A surface that mixes exposed hydrophobic side chains with charged ones poses a double problem: a partner must cover the greasy groups without stranding the charges away from water. The target here, a Nudix hydrolase domain-containing protein from Pentapetalae, offered such a site, built mostly from helices and loops.

Target sequence: MVVLVSRSGRHLQRYNKGRRQVVGCIPYRYKDNFDLSMGDEDAFEVLLISPQRKGKGLLFPKGGWEKDETIEVAARRETIEEAGVCGDIEGKLGTWYFENKNGDTAYEGHMFPLFVKEELDLWPEKDIRERFWMSVQEARKLCQQGWMKEALEMLVSRLTSQCRRTKIDLFSRINRGSSGHGTVLRLGCRAQVLTPPPPPSPAEEA

Starting design, a 68-residue minibinder with three helices: MSQEEIEDFLEHGYKMIMENIEKIQNSDDLNETGKEVFRETLKEYGVKESAQLQFLFMSELRDVLAAQ

The predicted pose of the binder on its target:
């Protein structure tokens, strides 16, 4: 396995109207063993990391978006470098504006969900950062920056809305049908891989 | 339906879907077009891993039981 190293090159940093461009991810995974007592937010965890300097609170991985890469490549790179996880970048959560403590540097941060598929044992910032998988409730408490809490809420809202839609699509026949046929749970409403779908009828439907 | 029948139905459905994913992807009875349609159907539901599928079935069971 090739060990990735952190990039160090301020000459490659992007700016937009004086704001330094930053990209980051909220890495997430589904928990095993979801049970009947849990709420929908309990179905997944998010990954936070310790700050590079000693301080309070935890962060989502983020860093500079550089001129020689697309935004998604940068988001993936920073997440590998800081948190040591890889996966699928999903649709952008949003853009947030923030400043450093003394107000002389302004940032524009682009944040993405990252569905984690692999956790590396060795990664560039392992020696200077810890990583923590946390419930949504714990992440709300430990993430100290307001804009990161907003990004977290956007992710949670999206994942829970997607869950609701998927349950409606997948299980609607359970709520309507009282007959105990096994056909209600087959993927046949969407997956008819054993027979071709019939041709569409040219007749109007009532 | 009794609570036990609903629980069996949803748990059985989870197992049946997971068993069929592997069988369908390894089946000699489907050509590559049929396997591709099955994979695209799972993507349409947004199912990424077995834990997500388990969550979807169990959270639906929870909601059905709470509505009784």
């Amino acid at each position: 396995m090739v060990v990735l190293v952190s990039r160090s090159g301020r000459h490659l940093q992007r700016y937009n109207k004086g704001r330094r461009q930053v990209v980051g991810c909220i890495p997430y995974r589904y928990k095993d063993n979801f049970d009947l007592s849990m709420g929908d937010e309990d179905a997944f965890e998010v990954l936070l990391i310790s700050p590079q300097r000693k301080g309070k609170g935890l962060l989502f991985p983020k860093g500079g978006w550089e001129k020689d890469e697309t935004i998604e490549v940068a988001a993936r790179r920073e997440t590998i470098e800081e948190a040591g996880v890889c996966g699928d970048i999903e649709g952008k959560l949003g853009t947030w504006y923030f400043e450093n403590k003394n107000g002389d540097t302004a940032y524009e941060g682009h944040m993405f969900p990252l569905f984690v598929k692999e956790e590396l044992d060795l990664w560039p910032e392992k020696d200077i950062r810890e990583r923590f998988w946390m419930s949504v409730q714990e992440a709300r408490k430990l993430c100290q920056q307001g804009w990161m809490k907003e990004a977290l809420e956007m992710l949670v809202s999206r994942l829970t809305s997607q869950c609701r839609r998927t349950k409606i699509d997948l299980f609607s026949r359970i709520n309507r049908g009282s007959s105990g046929h096994g056909t209600v749970l087959r993927l046949g409403c969407r997956a008819q891989v054993l027979t071709p779908p019939p041709p569409p009828s040219p007749a109007e439907e009532a | 339906m009794s609570q036990e029948e609903i629980e069996d139905f949803l748990e059985h459905g989870y197992k049946m879907i997971m068993e069929n994913i592997e069988k369908i992807q390894n089946s000699d009875d489907l050509n590559e077009t049929g396997k591709e349609v099955f994979r695209e159907t799972l993507k349409e539901y947004g199912v990424k891993e077995s834990a997500q599928l388990q969550f979807l079935f169990m959270s639906e069971l929870r909601d059905v039981l709470a509505a009784q």

All structures and effects described here came from computational prediction, and none was confirmed by experiment.

At the start, the binder leaned mainly on helix 3. Its Phe55 lay among target Tyr30, Phe34, Asp40, Ala43 and Cys163, while its Arg62 and Asp63 formed salt bridges with target Asp40 and Lys167, respectively. Each mutant was made from, and compared with, the best sequence so far, called the working design.

E7L, in helix 1, was predicted to diminish binding greatly. Binder Glu7 had no steady partner on the target, and the mutant could not be placed with confidence, so the contacts left the loss unexplained.

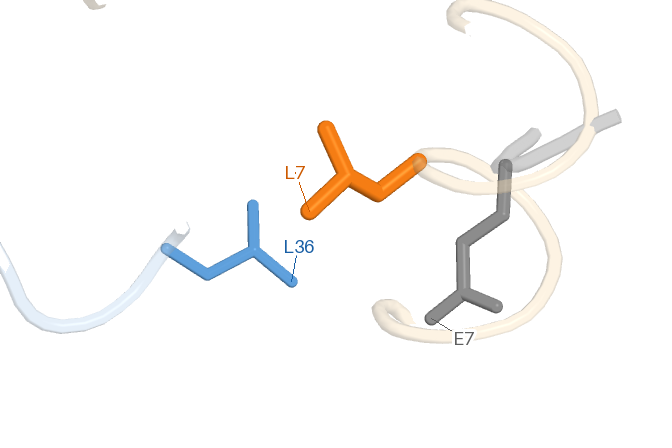
E7L laid onto the earlier pose near target Leu36, with the old side chain gray, the new one orange and the target's residues blue. Dashes in these pictures mark polar contacts in a single prediction; the text goes by what most predictions agree on, which may be fewer bonds.

F38Y in helix 2 and E60V in helix 3 together boosted predicted binding, and both entered the working design. Neither ring at position 38 touched the target steadily. Binder Glu60 had rested against target Phe171, whereas Val60 met Lys167 and Leu170, whose hydrocarbon portions may suit a nonpolar neighbor. The pose also shifted, however, and neither mutation could be credited alone.

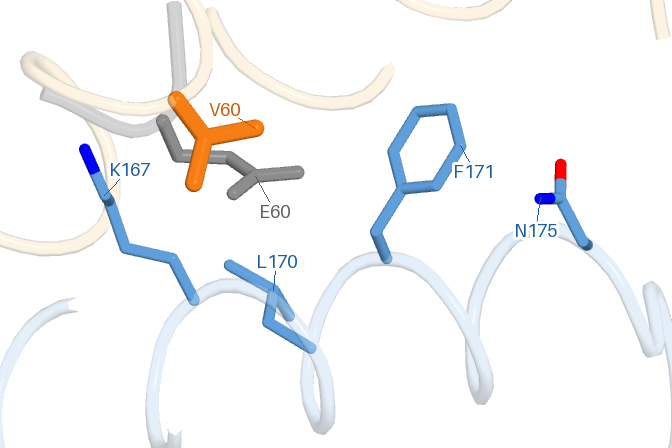
E60V with target Lys167, Leu170, Phe171 and Asn175.

The helix 2 mutation Y45M was predicted to diminish binding sharply. Binder Tyr45 had lain against target Leu170 and Leu187, and no reliable pose emerged with methionine. A flexible chain may have been a poor substitute for a broad, rigid ring against those leucines.

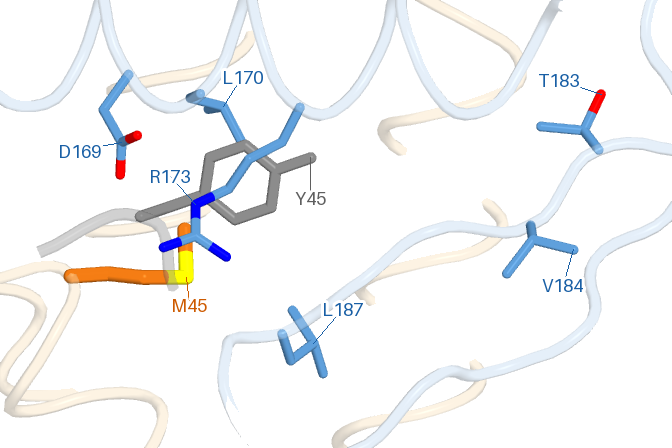
Y45M with target Asp169, Leu170, Arg173 and Leu187.

With Q52L, in helix 3, predicted binding was greatly diminished. Binder Gln52 had both touched target Tyr30 and hydrogen-bonded to it. Leucine's side chain cannot form that bond, a plausible cause of the loss, although the mutant's placement was too uncertain to confirm it.

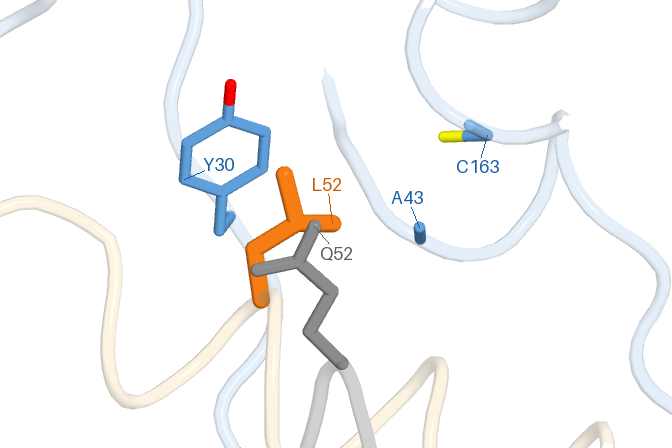
Q52L with target Tyr30, Ala43 and Cys163.

Combining M1Q at the amino terminus with R62G in helix 3 was predicted to diminish binding severely. Binder Met1 had only grazed target Ile174, but Arg62 had covered target Leu36, hydrogen-bonded to the Met38 backbone and paired with Asp40. The mutant had no dependable pose. Glycine removes the side chain and tends to loosen helices, making R62G the likelier, though unproven, cause.

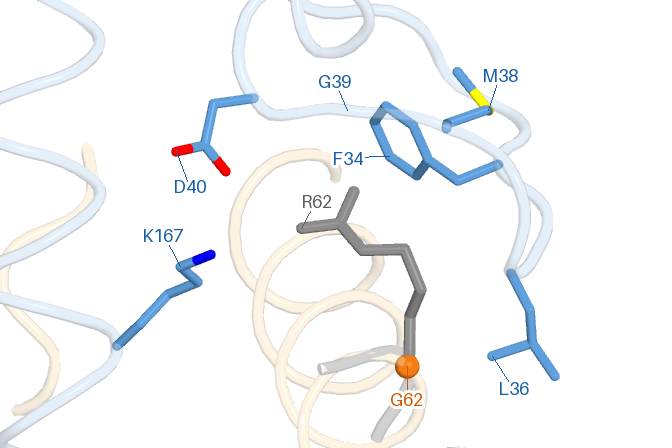
R62G with target Phe34, Leu36, Met38, Asp40 and Lys167.

E40A, in helix 2, was predicted to boost binding and was carried forward. Neither side chain made steady contact with the target. Elsewhere, binder Met1 reached target Ser178, while binder Met16 and Val37 left target Gly188 and Leu194. These changes offered no clear explanation, though alanine's preference for helices may have helped.

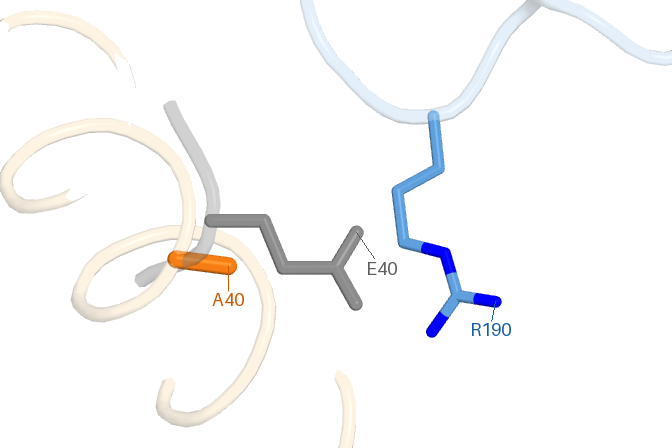
E40A with target Arg190.

A large boost in predicted binding followed L30K, in helix 2, which joined the working design. Binder Leu30 had lacked a steady contact and Lys30 only brushed target Leu36, too little to explain the gain directly. The binder took a different pose, perhaps because trading a hydrophobic side chain for a charged one favored another arrangement. In this pose, helix 1 ran along target Leu170, Phe171, Arg173 and Ile174, and binder Tyr45 was no longer part of the interface.

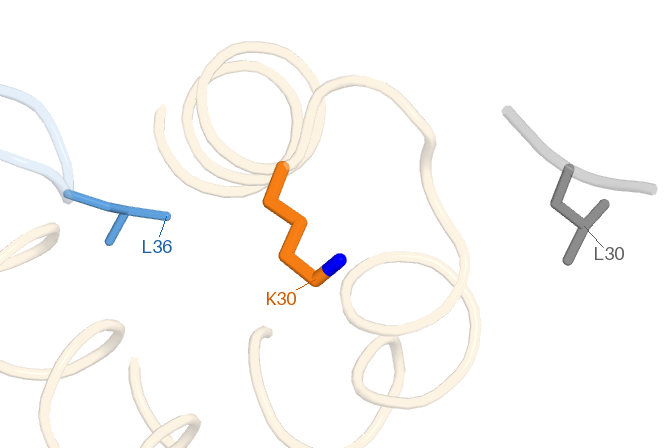
L30K near target Leu36, with the earlier binder laid onto the mutant's pose.

R62M left predicted binding essentially unchanged and was not kept. Binder Arg62 gave up its bonds to target Asp40 and the Met38 backbone, while Met62 settled against target Phe34 and Leu36. Nonpolar contact, along with relief from the nearby positive charge of target Lys167, may have repaid the loss.

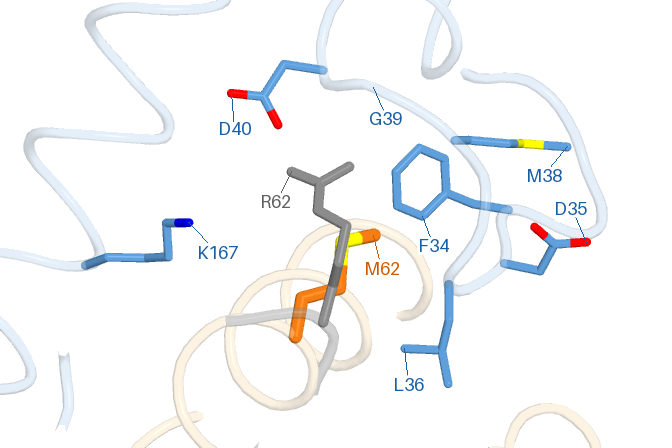
R62M with target Phe34, Leu36, Met38, Asp40 and Lys167.

M58I, in helix 3, was predicted neither to boost nor to diminish binding, so methionine stayed. Both side chains lay against target Phe34 and Leu36. Neighboring contacts rearranged, but this loop apparently accepted either hydrophobic shape.

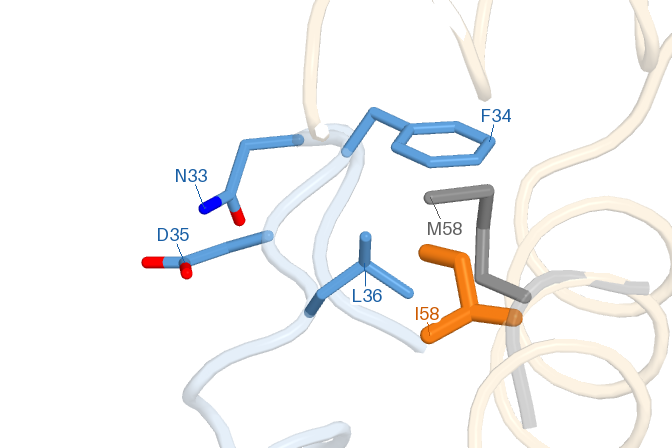
M58I with target Asn33, Phe34, Asp35 and Leu36.

The helix 3 pair F55Y and R62F made little difference to predicted binding and was set aside. Binder Tyr55 kept the phenylalanine's neighbors and added a hydrogen bond to target Asp40. Binder Phe62 touched target Leu36 but lacked arginine's polar bonds. The mutations may each have been neutral, or their effects may have cancelled.

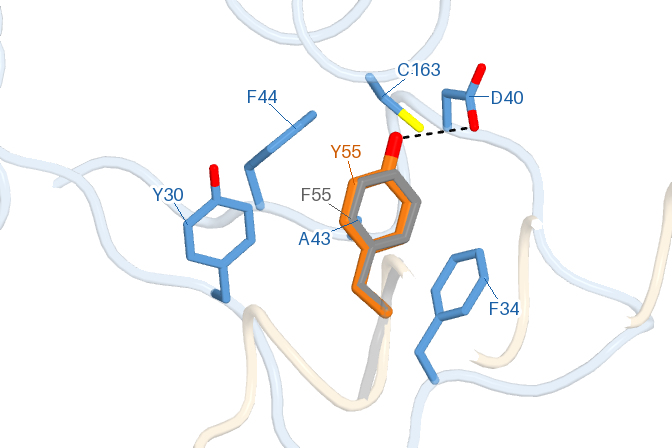
F55Y with target Tyr30, Phe34, Asp40 and Phe44, the earlier binder laid onto the mutant's pose.

Together, L10A and Y14H in helix 1 were predicted to diminish binding. Binder Leu10 had pressed against target Leu170, which Ala10 scarcely reached. Binder His14 kept the tyrosine's contacts with target Phe171 and Ile174 and added Leu170, but the salt bridge from binder Asp8 to target Arg173 disappeared. Thinner hydrophobic cover was a reasonable explanation, though each mutation's share remained unknown.

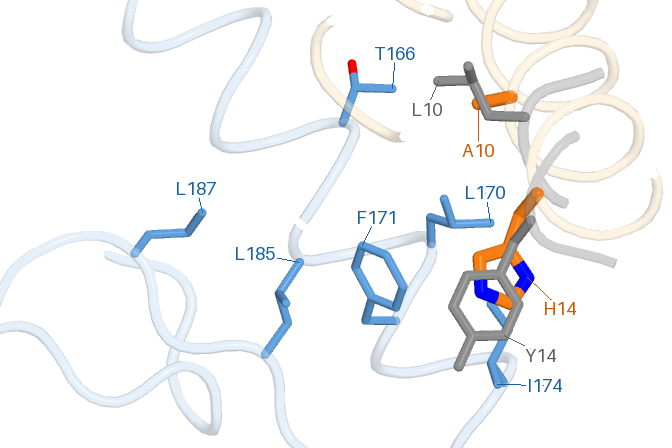
L10A and Y14H with target Thr166, Leu170, Phe171 and Ile174.

Predicted binding held steady with K35A, in helix 2, and the working design kept its lysine. Binder Lys35 had hydrogen-bonded to the backbone of target Phe34. In the mutant, binder Ala35, Tyr38, Gln54 and Phe57 gathered against that residue, possibly compensating for the lost bond.

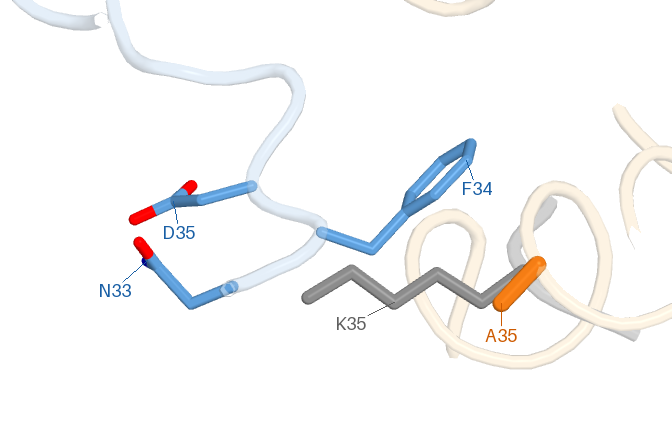
K35A with target Asn33, Phe34 and Asp35.

Q3I in helix 1, paired with V60Q in helix 3, diminished predicted binding. Binder position 3 exchanged a hydrogen bond to target Thr166 for contact with Leu194, and binder Gln60 only skimmed target Lys167 and Leu170, where valine had fitted closely. A preference for valine over longer polar side chains would agree with the earlier E60V result, but neither mutant isolated that position.

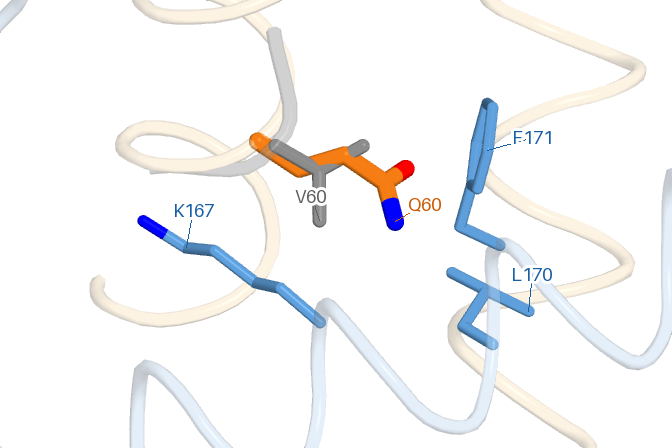
V60Q with target Lys167, Leu170 and Phe171.

E4M, in helix 1, had no appreciable effect on predicted binding and was not adopted. Binder Glu4 had made only glancing contact with target Arg173, and Met4 found no steady partner, as might be expected at the rim of an interface.

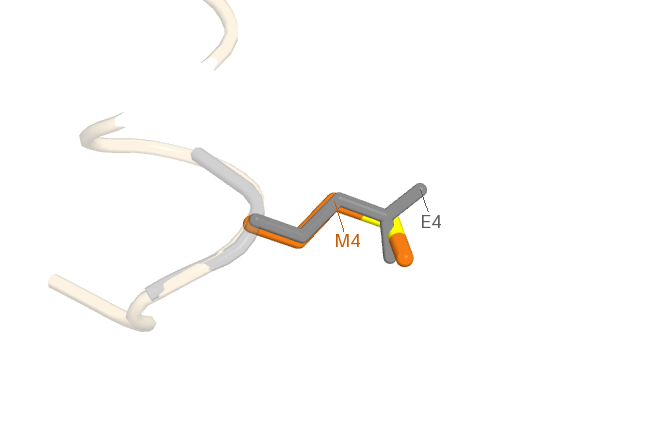
E4M, with no target residue close enough to be drawn.

For E7N, predicted binding stayed about level, and glutamate was retained. Binder Asn7 preserved a backbone hydrogen bond with target Arg173, while shedding both the salt bridge to that residue and a like-charge approach to target Asp169. Lost attraction and lost repulsion may have balanced. Because E7L had been tested before the pose changed, the two mutations were not directly comparable.

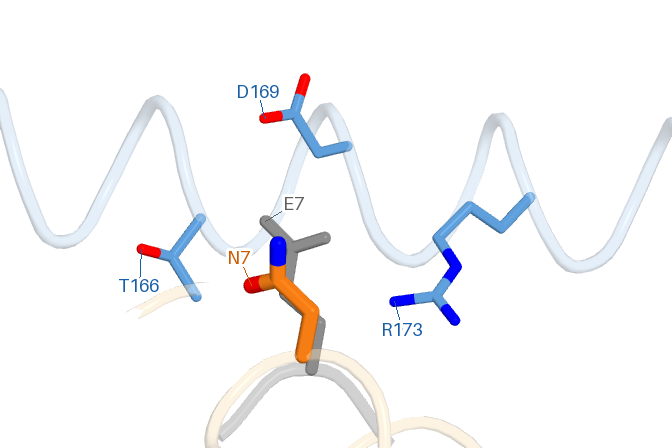
E7N with target Thr166, Asp169 and Arg173.

E11Q, one turn along helix 1, was predicted to leave binding much as it was and was not kept. The salt bridge from binder Glu11 to target Arg173 became a hydrogen bond. A neutral partner apparently sufficed, perhaps because binder Glu7 and Asp8 still supplied negative charge.

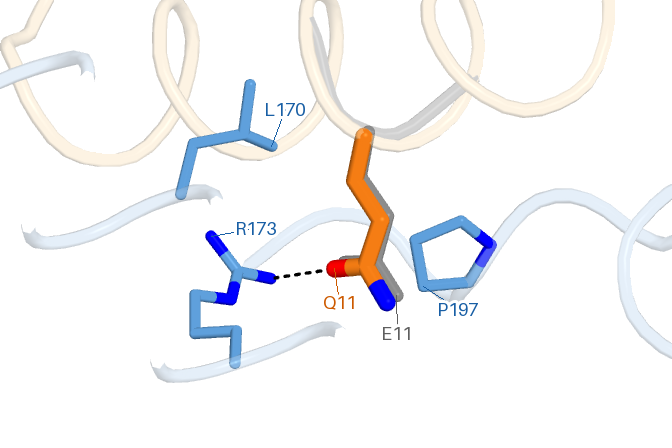
E11Q with target Leu170, Arg173 and Pro197, the earlier binder laid onto the mutant's pose.

The best design of the series carried L30K, F38Y, E40A and E60V, which together were predicted to boost binding greatly over the start.

Final sequence: MSQEEIEDFLEHGYKMIMENIEKIQNSDDKNETGKEVYRATLKEYGVKESAQLQFLFMSVLRDVLAAQ

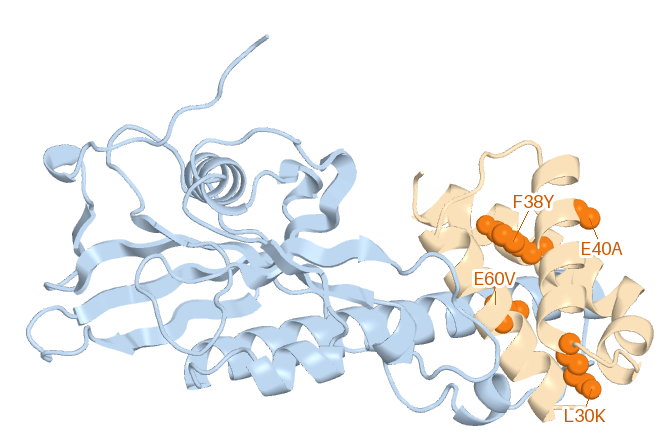
The whole final complex, with the target pale blue, the binder pale orange and the side chains that differ from the start as orange spheres.

Overall, the predictions favored hydrophobic cover bordered by polar partners. On binder helix 3, this meant an aromatic ring at 55 among target Tyr30, Phe34 and Phe44, methionine or isoleucine at 58 against Phe34 and Leu36, and probably a compact nonpolar residue at 60 beside Lys167 and Leu170. On helix 1, binder Leu10 and Tyr14 were favored as a pair over target Leu170, Phe171 and Ile174. Outside the main contacts, the models preferred alanine at binder position 40 and, strongly, lysine at 30.

At the border, binder Glu7, Asp8 and Glu11 faced target Arg173, and binder Arg62 and Asp63 met target Asp40 and Lys167. Some of these charges were negotiable: an amide served at either 7 or 11, and methionine at 62. The predictions argued against the paired mutations that shrank positions 10 and 14, put glutamine at 60 or left glycine at 62. They also disfavored leucine at 7 or 52 and methionine at 45, although these, like the glycine, were tested only in the earlier poses.